# Side-chain replacements in a minibinder against a DUF2787 protein

The target was a DUF2787 domain-containing protein from Enterobacterales.

Target sequence: MNIIRQEGLSMPVSQELINIILAELSKKPPVKPNIRAVTLLFKDINYSAENGGFHPVEIRLITRNDEWYFDYITDFKYMGADPELEKEIDISWSQRYVFLSYAGDLPPGEGRDIFALWQRNFVHYHFLNIYTLTVMWES

Starting minibinder sequence: MSEIEVRLFEKGGKVFLSIQNGDKRLIFEVPIEDEEVADKLKKALNAKNKHDAIQEVLFFQKDIRPVEE

Modelled complex:
Amino acid sequence: MNIIRQEGLSMPVSQELINIILAELSKKPPVKPNIRAVTLLFKDINYSAENGGFHPVEIRLITRNDEWYFDYITDFKYMGADPELEKEIDISWSQRYVFLSYAGDLPPGEGRDIFALWQRNFVHYHFLNIYTLTVMWES
Amino acid sequence: MSEIEVRLFEKGGKVFLSIQNGDKRLIFEVPIEDEEVADKLKKALNAKNKHDAIQEVLFFQKDIRPVEE
């Protein structure tokens, strides 16, 4: 995997974020044949509703016709008086769906500037080794 | 265990934000003339959930630029 296609939305993924994904996947290759998808879960193990911390991030890629595509990029935040971990940012190329919790549902292709800022910060946190990474390959 | 350390410091008449985890460190130049940014960073450093608050400030403050040592 050296190219990840972005069909479904006009929400550009930066080359820095793509490079992180490719590098982390190369460190943890699949052991099973006929891989159809992969999920990367970036977690700050110290994140809690009480103490705060860095919001967890889930990235899923899918294969179609021997090519790899973004499925979604989602992050989560504890919300509410009885705090529950809920979606904060949800970008789905497969469902053509954009959600930003502080702005609500957006038409496809809107929110590009906010997504660019979010990606910049994610790249910074990854550089600082904030996250513990789990890679889950699916056959 | 990961140790996240966040501090403001002044060097050469400029204000900087340092975020460090072990031997990894980012330094951001903070525009001093923007009192709203400075106030938000000060509040974030004193917050109970300071990492969450710093994340919010960095998310919306595109004028804070990383500086390599």

All structures and binding outcomes described here are computational predictions, and none was measured.

## Step 1. Position 51

Changing the binder's His51 to Phe, in its second helix, strengthened the modelled interaction. The histidine had made no lasting contact with the target, whereas the phenylalanine lay against Phe54 in a target loop. A nonpolar ring probably suited this aromatic neighbour better than a polar imidazole. The variant became the parent sequence, the basis for further replacements.

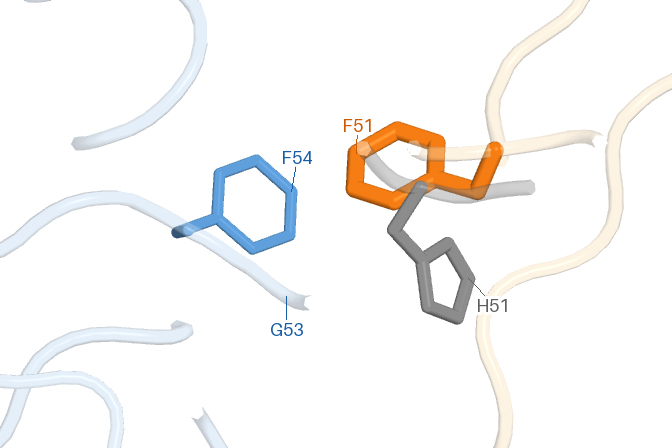
His51 to Phe near the target's Gly53 and Phe54, with the old side chain gray, the new one orange and target residues blue. Dashes in these pictures mark polar contacts in a single prediction; some don't hold up in repeat predictions, and the text doesn't count them.

## Step 2. Position 52

With the binder's Asp52 changed to Asn, predicted affinity was far lower. The helical aspartate had rested against the target's Gly52 and hydrogen-bonded to the backbone of its Gly53; the variant could not be placed reliably. Since the two side chains are similar in size, the loss probably reflected chemistry, a carboxylate being a stronger acceptor for a backbone NH than a neutral amide. Asp52 stayed.

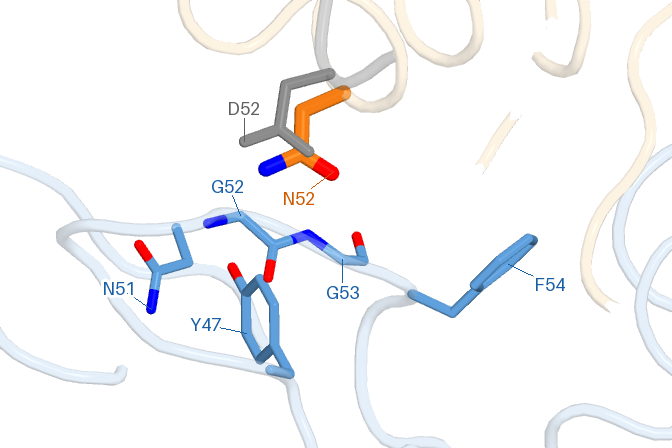
Asp52 to Asn, laid onto the parent's pose, beside target residues Asn51, Gly52, Gly53 and Phe54.

## Step 3. Positions 28, 59 and 64

Three binder replacements, Phe28 to Asp, Phe59 to Ile and Ile64 to Trp, together ranked far lower and were discarded. In the parent, Phe28 on the third strand had grazed the target's Arg120, helical Phe59 had covered target Ile114 and Trp118, and the backbone of loop residue Ile64 had hydrogen-bonded to that arginine. No dependable complex emerged for the variant, and the effects of the added charge and altered shapes could not be separated.

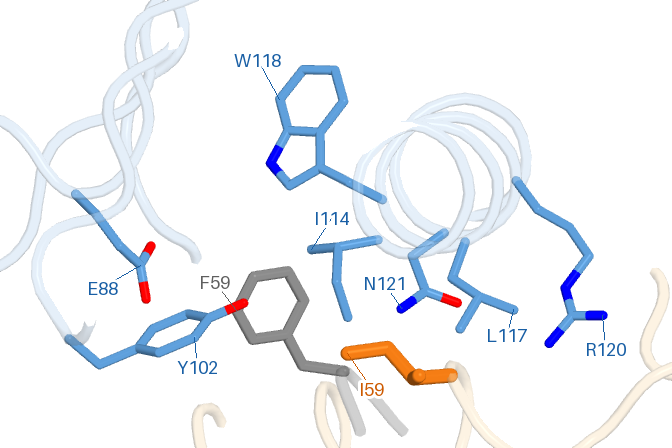
Phe59 to Ile among target residues including Tyr102, Ile114, Leu117 and Trp118.

## Step 4. Position 1

The predicted effect of Met1 to Phe, at the binder's N-terminus, was negative. Either side chain only brushed the target's Asn46, so the contacts did not explain the decline. Methionine was retained.

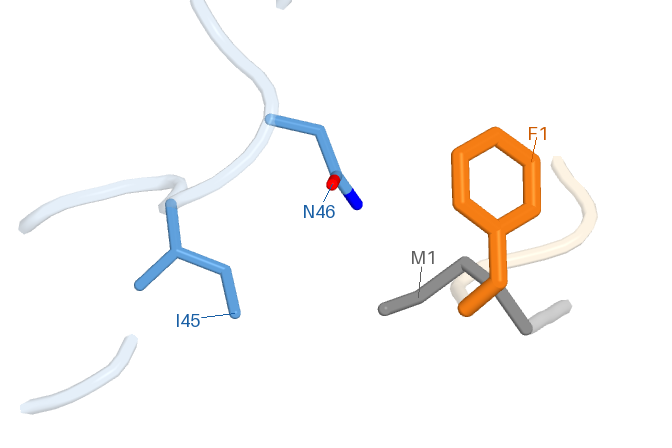
Met1 to Phe near the target's Ile45 and Asn46.

## Step 5. Positions 25 and 58

Arg25 to Ala and Leu58 to Glu in the binder made the modelled interaction much weaker. Arg25, on the third strand, had only skimmed the target's Phe127 and Leu128, while helical Leu58 had hydrogen-bonded through its backbone to target Asn121. The variant's position on the target was uncertain. A carboxylate may have been costly in the largely nonpolar surroundings of position 58, but neither replacement was tested alone, and neither was kept.

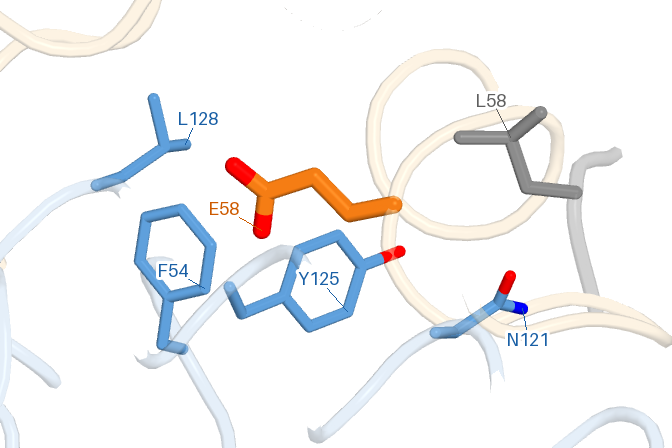
Leu58 to Glu, laid onto the parent's pose, with the target's Phe54, Asn121, Tyr125 and Leu128.

## Step 6. Position 64

The binder's Ile64 to Leu proved inferior by the score. Its backbone hydrogen bond to the target's Arg120 survived, and binder Phe60 even gained contact with target Ile114. These contacts did not account for the result; the different branching of isoleucine may have supported the binder's own loop better. The parent sequence was unchanged.

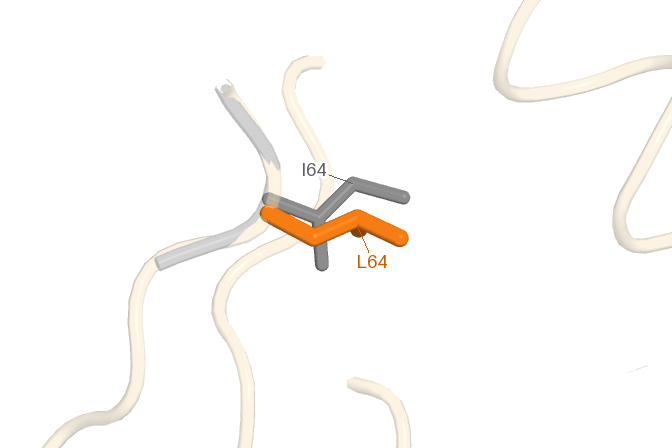
Ile64 to Leu, with no target residue close enough to be drawn.

## Step 7. Positions 26 and 66

When the binder's Leu26 was changed to Val and Pro66 to Val, predicted affinity rose. On the third strand, Val26 retained the leucine's contacts with the target's His124 and Leu128 and also met Phe127. In the loop, Val66 lay against target Arg120 and His124, as proline had.

Elsewhere, binder Asn21 and Lys24 gained hydrogen bonds to the backbones of target Asn129 and Phe127, respectively, and binder Glu56 formed a salt bridge with target Lys77. A few contacts disappeared, including the binder's Ile64 bond to target Arg120. The compact valines may have let the binder settle more closely along the target helix, although neither could be credited separately. Both entered the parent sequence.

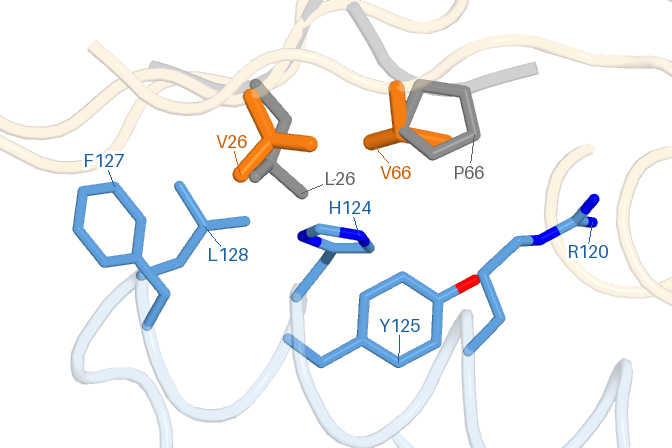
Leu26 to Val and Pro66 to Val beside the target's Arg120, His124, Phe127 and Leu128.

## Step 8. Positions 25 and 66

A binder carrying Arg25 to Glu and Val66 to Thr ranked much lower and was set aside. The parent's light contacts from Arg25 to target Phe127 and Leu128, and its packing of Val66 against target Arg120 and His124, gave way to an unresolved binding mode. Threonine keeps valine's shape but trades a methyl for a hydroxyl; that polarity, the charge reversal at position 25, or both could have been responsible.

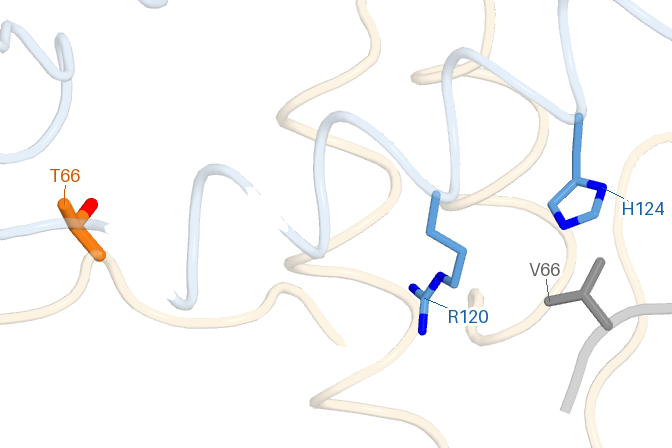
Val66 to Thr, laid onto the parent's pose, next to the target's Arg120 and His124.

## Step 9. Positions 49 and 62

The modelled interaction weakened with Asn49 to Ala and Lys62 to Glu, both in binder loops. Alanine still touched the target's Asn51 but no longer reached its Gly52, which binder Asp52 now contacted. Glutamate lay against target Leu117, as lysine had. Reduced coverage of the target loop or a negative charge near the target's Asp113 might have explained the decline. Neither replacement was adopted.

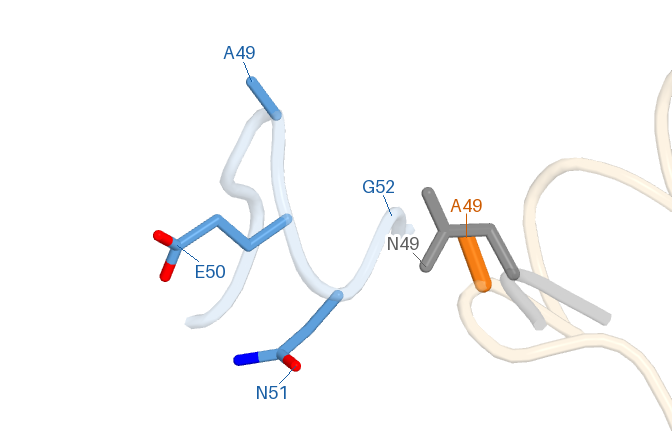
Asn49 to Ala beside the target's Ala49, Glu50, Asn51 and Gly52.

## Step 10. Positions 58 and 62

Pairing Leu58 to Gln with Lys62 to Glu in the binder had a strongly negative predicted effect. Gln58 kept the backbone hydrogen bond to the target's Arg120, added another to Asn121 and also bonded to Tyr125. Glu62 stayed against target Leu117. Binder Ile64 regained its bond to target Arg120, but binder Glu68 lost its hold on target His124 and Phe127. Extra hydrogen bonds need not pay for removing polar groups from water, which may have mattered here. The pair was dropped.

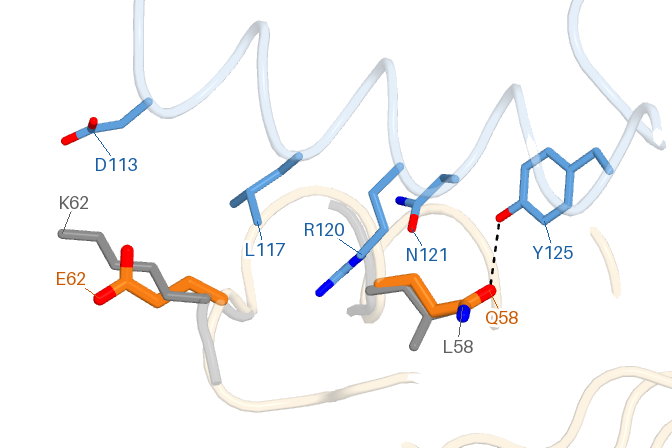
Leu58 to Gln and Lys62 to Glu with the target's Asp113, Leu117, Arg120, Asn121 and Tyr125.

## Step 11. Positions 26, 28 and 60

The binder replacements Val26 to Met, Phe28 to Leu and Phe60 to Trp left predicted affinity far lower. Met26 met the same target residues as valine, and helical Trp60 still covered target Tyr102 and Ile114. Position 28 exchanged faint contacts with target Asn121 and Tyr125 for one with His124. However, binder Lys24 lost both its hydrogen bond and its packing with target Phe127, and binder Val66 left target Arg120. The larger side chains may have displaced these neighbours. The parent sequence stood.

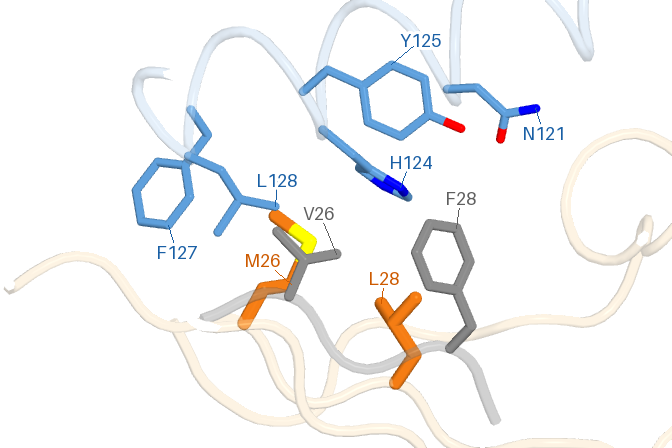
Val26 to Met and Phe28 to Leu along the target's Asn121, His124, Tyr125, Phe127 and Leu128.

## Step 12. Position 68

Glu68 to Gln, in the binder's C-terminal loop, left the ranking essentially unchanged. Both side chains hydrogen-bonded to the target's His124 and lay against it and Phe127, suggesting that the negative charge was dispensable. With no clear gain, glutamate remained.

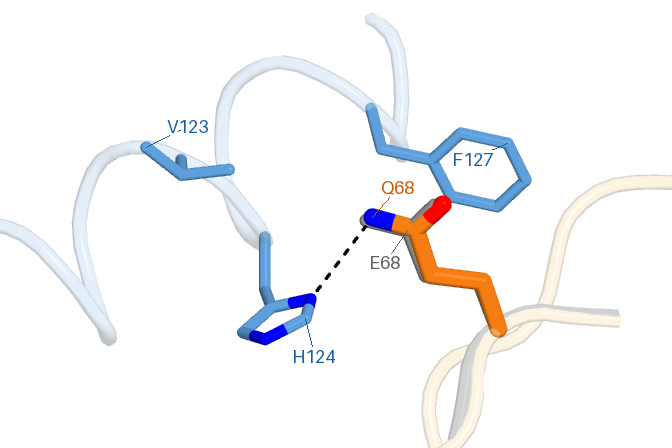
Glu68 to Gln near the target's Val123, His124 and Phe127.

## Step 13. Positions 24, 59 and 61

The combination of Lys24 to Arg, Phe59 to Leu and Gln61 to Phe in the binder was superior by the score. On the third strand, Arg24 preserved the hydrogen bond to the backbone of target Phe127 and the packing against Phe127 and Leu128, while extending to Asn129. Leu59 added target Leu117 to the phenylalanine's partners, Tyr102, Ile114 and Trp118. Loop residue Phe61 made no persistent contact, giving up the glutamine's backbone bond to target Arg120.

Binder Ile64 recovered its own bond to that arginine, although binder Glu56 lost its salt bridge and Glu68 parted from target His124. A closer fit of leucine in the hydrophobic patch and the longer reach of arginine were plausible contributors, but neither was isolated. All three replacements passed into the parent sequence.

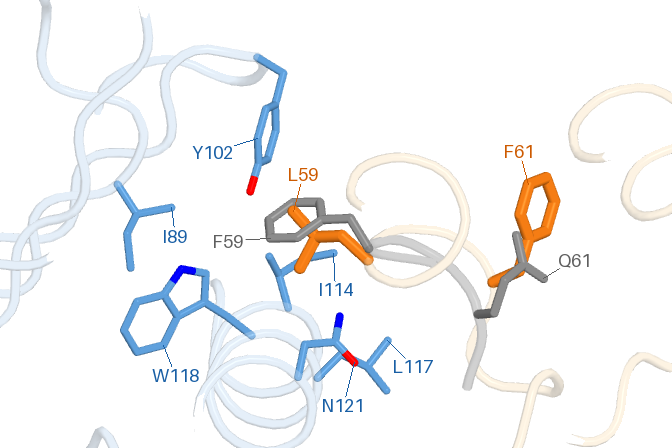
Phe59 to Leu and Gln61 to Phe with target residues including Tyr102, Ile114, Leu117 and Trp118.

## Step 14. Positions 19 and 64

With Ile19 to Met and Ile64 to Val, the binder ranked lower. Met19, on the second strand, reached the target's Tyr125 as well as Leu128. Val64 touched target Arg120 but lacked the backbone hydrogen bond. Binder Asn21 also lost contact with target Ile130, while the Glu56 salt bridge returned. The losses perhaps outweighed the gains, and both isoleucines were kept.

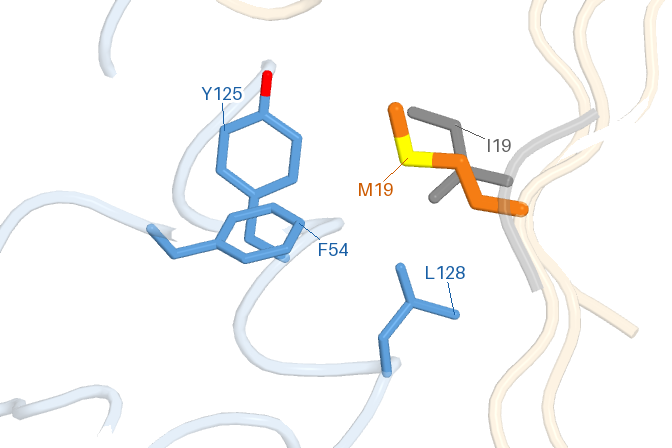
Ile19 to Met beside the target's Phe54, Tyr125 and Leu128.

## Step 15. Positions 4, 20 and 59

Predicted affinity fell sharply after the binder replacements Ile4 to Asn, Gln20 to Asn and Leu59 to Phe. In the N-terminal loop, Asn4 retained the target's Phe54 but lost Ile130. On the second strand, Asn20 gave up a marginal contact with target Leu128, and the restored Phe59 missed target Leu117. Binder Asn21 and Arg24 also shed packing across target residues 128 to 130. Poorer coverage of nonpolar surface was a likely cause, despite a regained Glu56 salt bridge in the binder. The variant was not pursued.

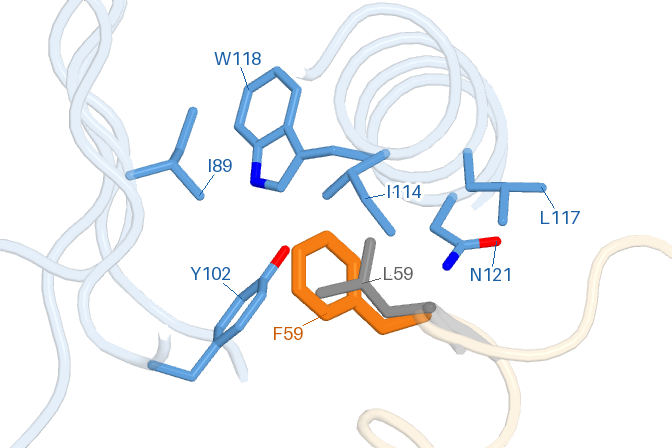
Leu59 to Phe among the target's Ile89, Tyr102, Ile114, Leu117, Trp118 and Asn121.

## Step 16. Positions 55, 58 and 64

Gln55 to Ile, Leu58 to Tyr and Ile64 to His in the binder greatly weakened the modelled interaction. Helical Gln55 had hydrogen-bonded to the backbone of target Gly53 while lying against Phe54 and Tyr125. The backbones of binder Leu58 and Ile64 had bonded to target Arg120, the former also to Asn121. The variant found no convincing placement. Isoleucine cannot supply glutamine's side-chain hydrogen bond, and tyrosine may have crowded the target helix, but individual effects remained unknown. None was carried forward.

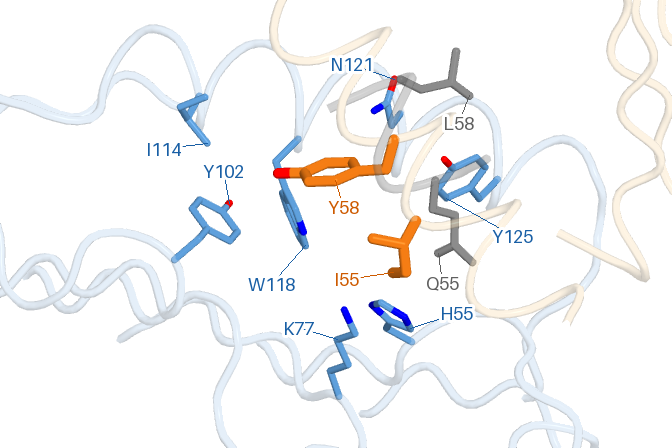
Leu58 to Tyr and Gln55 to Ile, laid onto the parent's pose, with target residues including His55, Trp118, Asn121 and Tyr125.

## Step 17. Positions 24 and 66

For the binder's Arg24 to His together with Val66 to Ala, the predicted effect was negative. His24 kept the hydrogen bond to the backbone of target Phe127 but no longer lay against that residue, and Ala66 held target His124 while losing Arg120. New contacts from binder Phe28 and Leu58 to the target helix apparently did not compensate for the shorter side chains. The parent sequence was retained.

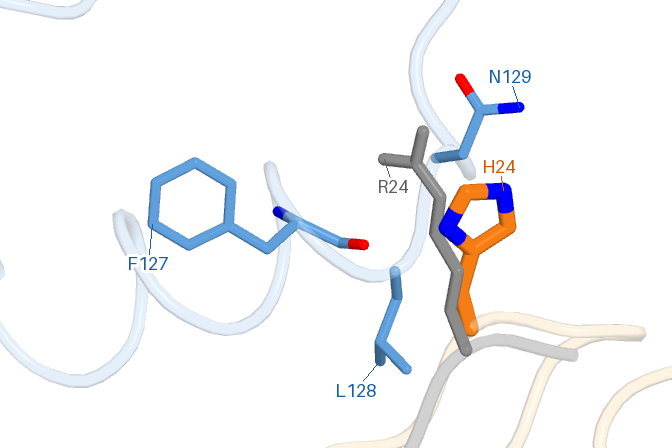
Arg24 to His beside the target's Phe127, Leu128 and Asn129.

## Step 18. Position 66

On its own, the binder's Val66 to Ala ranked far lower and was not kept. Valine had bridged the target's Arg120 and His124, whereas the alanine variant had no well-defined position on the target. This suggested that valine's methyl groups helped to seat the loop. The contacts did not explain why the same replacement had been less damaging alongside binder His24.

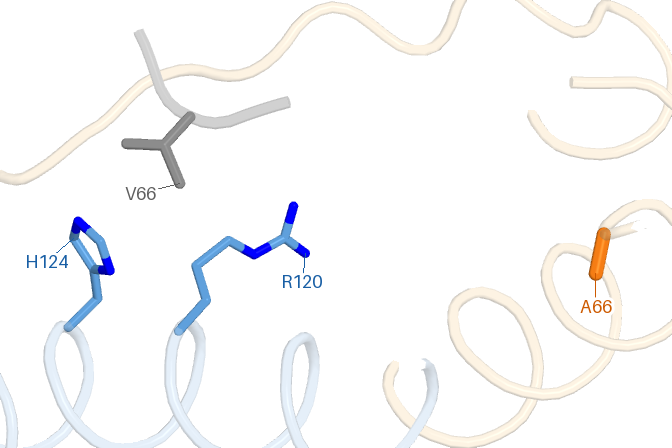
Val66 to Ala, laid onto the parent's pose, next to the target's Arg120 and His124.

## The resulting design

The best design was the one from step 13, which ranked far higher than the starting minibinder and had a confidently predicted interface. It carried Lys24 to Arg, Leu26 to Val, His51 to Phe, Phe59 to Leu, Gln61 to Phe and Pro66 to Val.

Final sequence: MSEIEVRLFEKGGKVFLSIQNGDRRVIFEVPIEDEEVADKLKKALNAKNKFDAIQEVLLFFKDIRVVEE

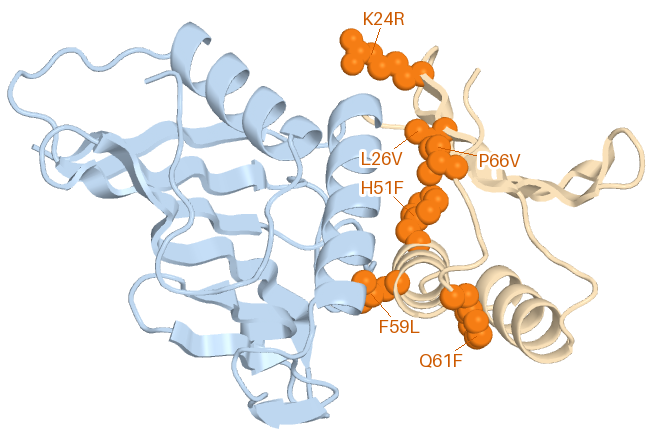
The final complex, with the target pale blue, the binder pale orange and the side chains that differ from the start as orange spheres.

## What the target asked of a binder

The predictions favored nonpolar side chains of moderate size along the target's helical surface. Binder Leu59 and Phe60 covered the patch around target Tyr102 and Ile114, with the leucine extending to Leu117 and Trp118. Binder Ile19 and Val26 met target Leu128, Val66 spanned target Arg120 and His124, and Ile4 joined target Phe54 and Ile130. Phenylalanine was preferred to histidine at binder position 51, although it was not among the final model's steady contacts.

The favored polar side chains engaged the target's backbone: binder Asp52 and Gln55 at target Gly53, and binder Asn21 and Arg24 at target Leu128 and Phe127, respectively. In return, the binder's backbone at Leu58 and Ile64 bonded to target Arg120, and at Leu58 also to Asn121.

The clearest replacements to avoid, each tested alone, were neutralizing the binder's Asp52 and shortening its Val66, followed by Ile64 to Leu and Met1 to Phe. Variants with polar or bulky residues at binder position 58, or without Arg25 or Lys62, also fared poorly, though always alongside other replacements. Charge at binder position 68 made little difference, and additional hydrogen bonds or salt bridges did not reliably raise predicted affinity.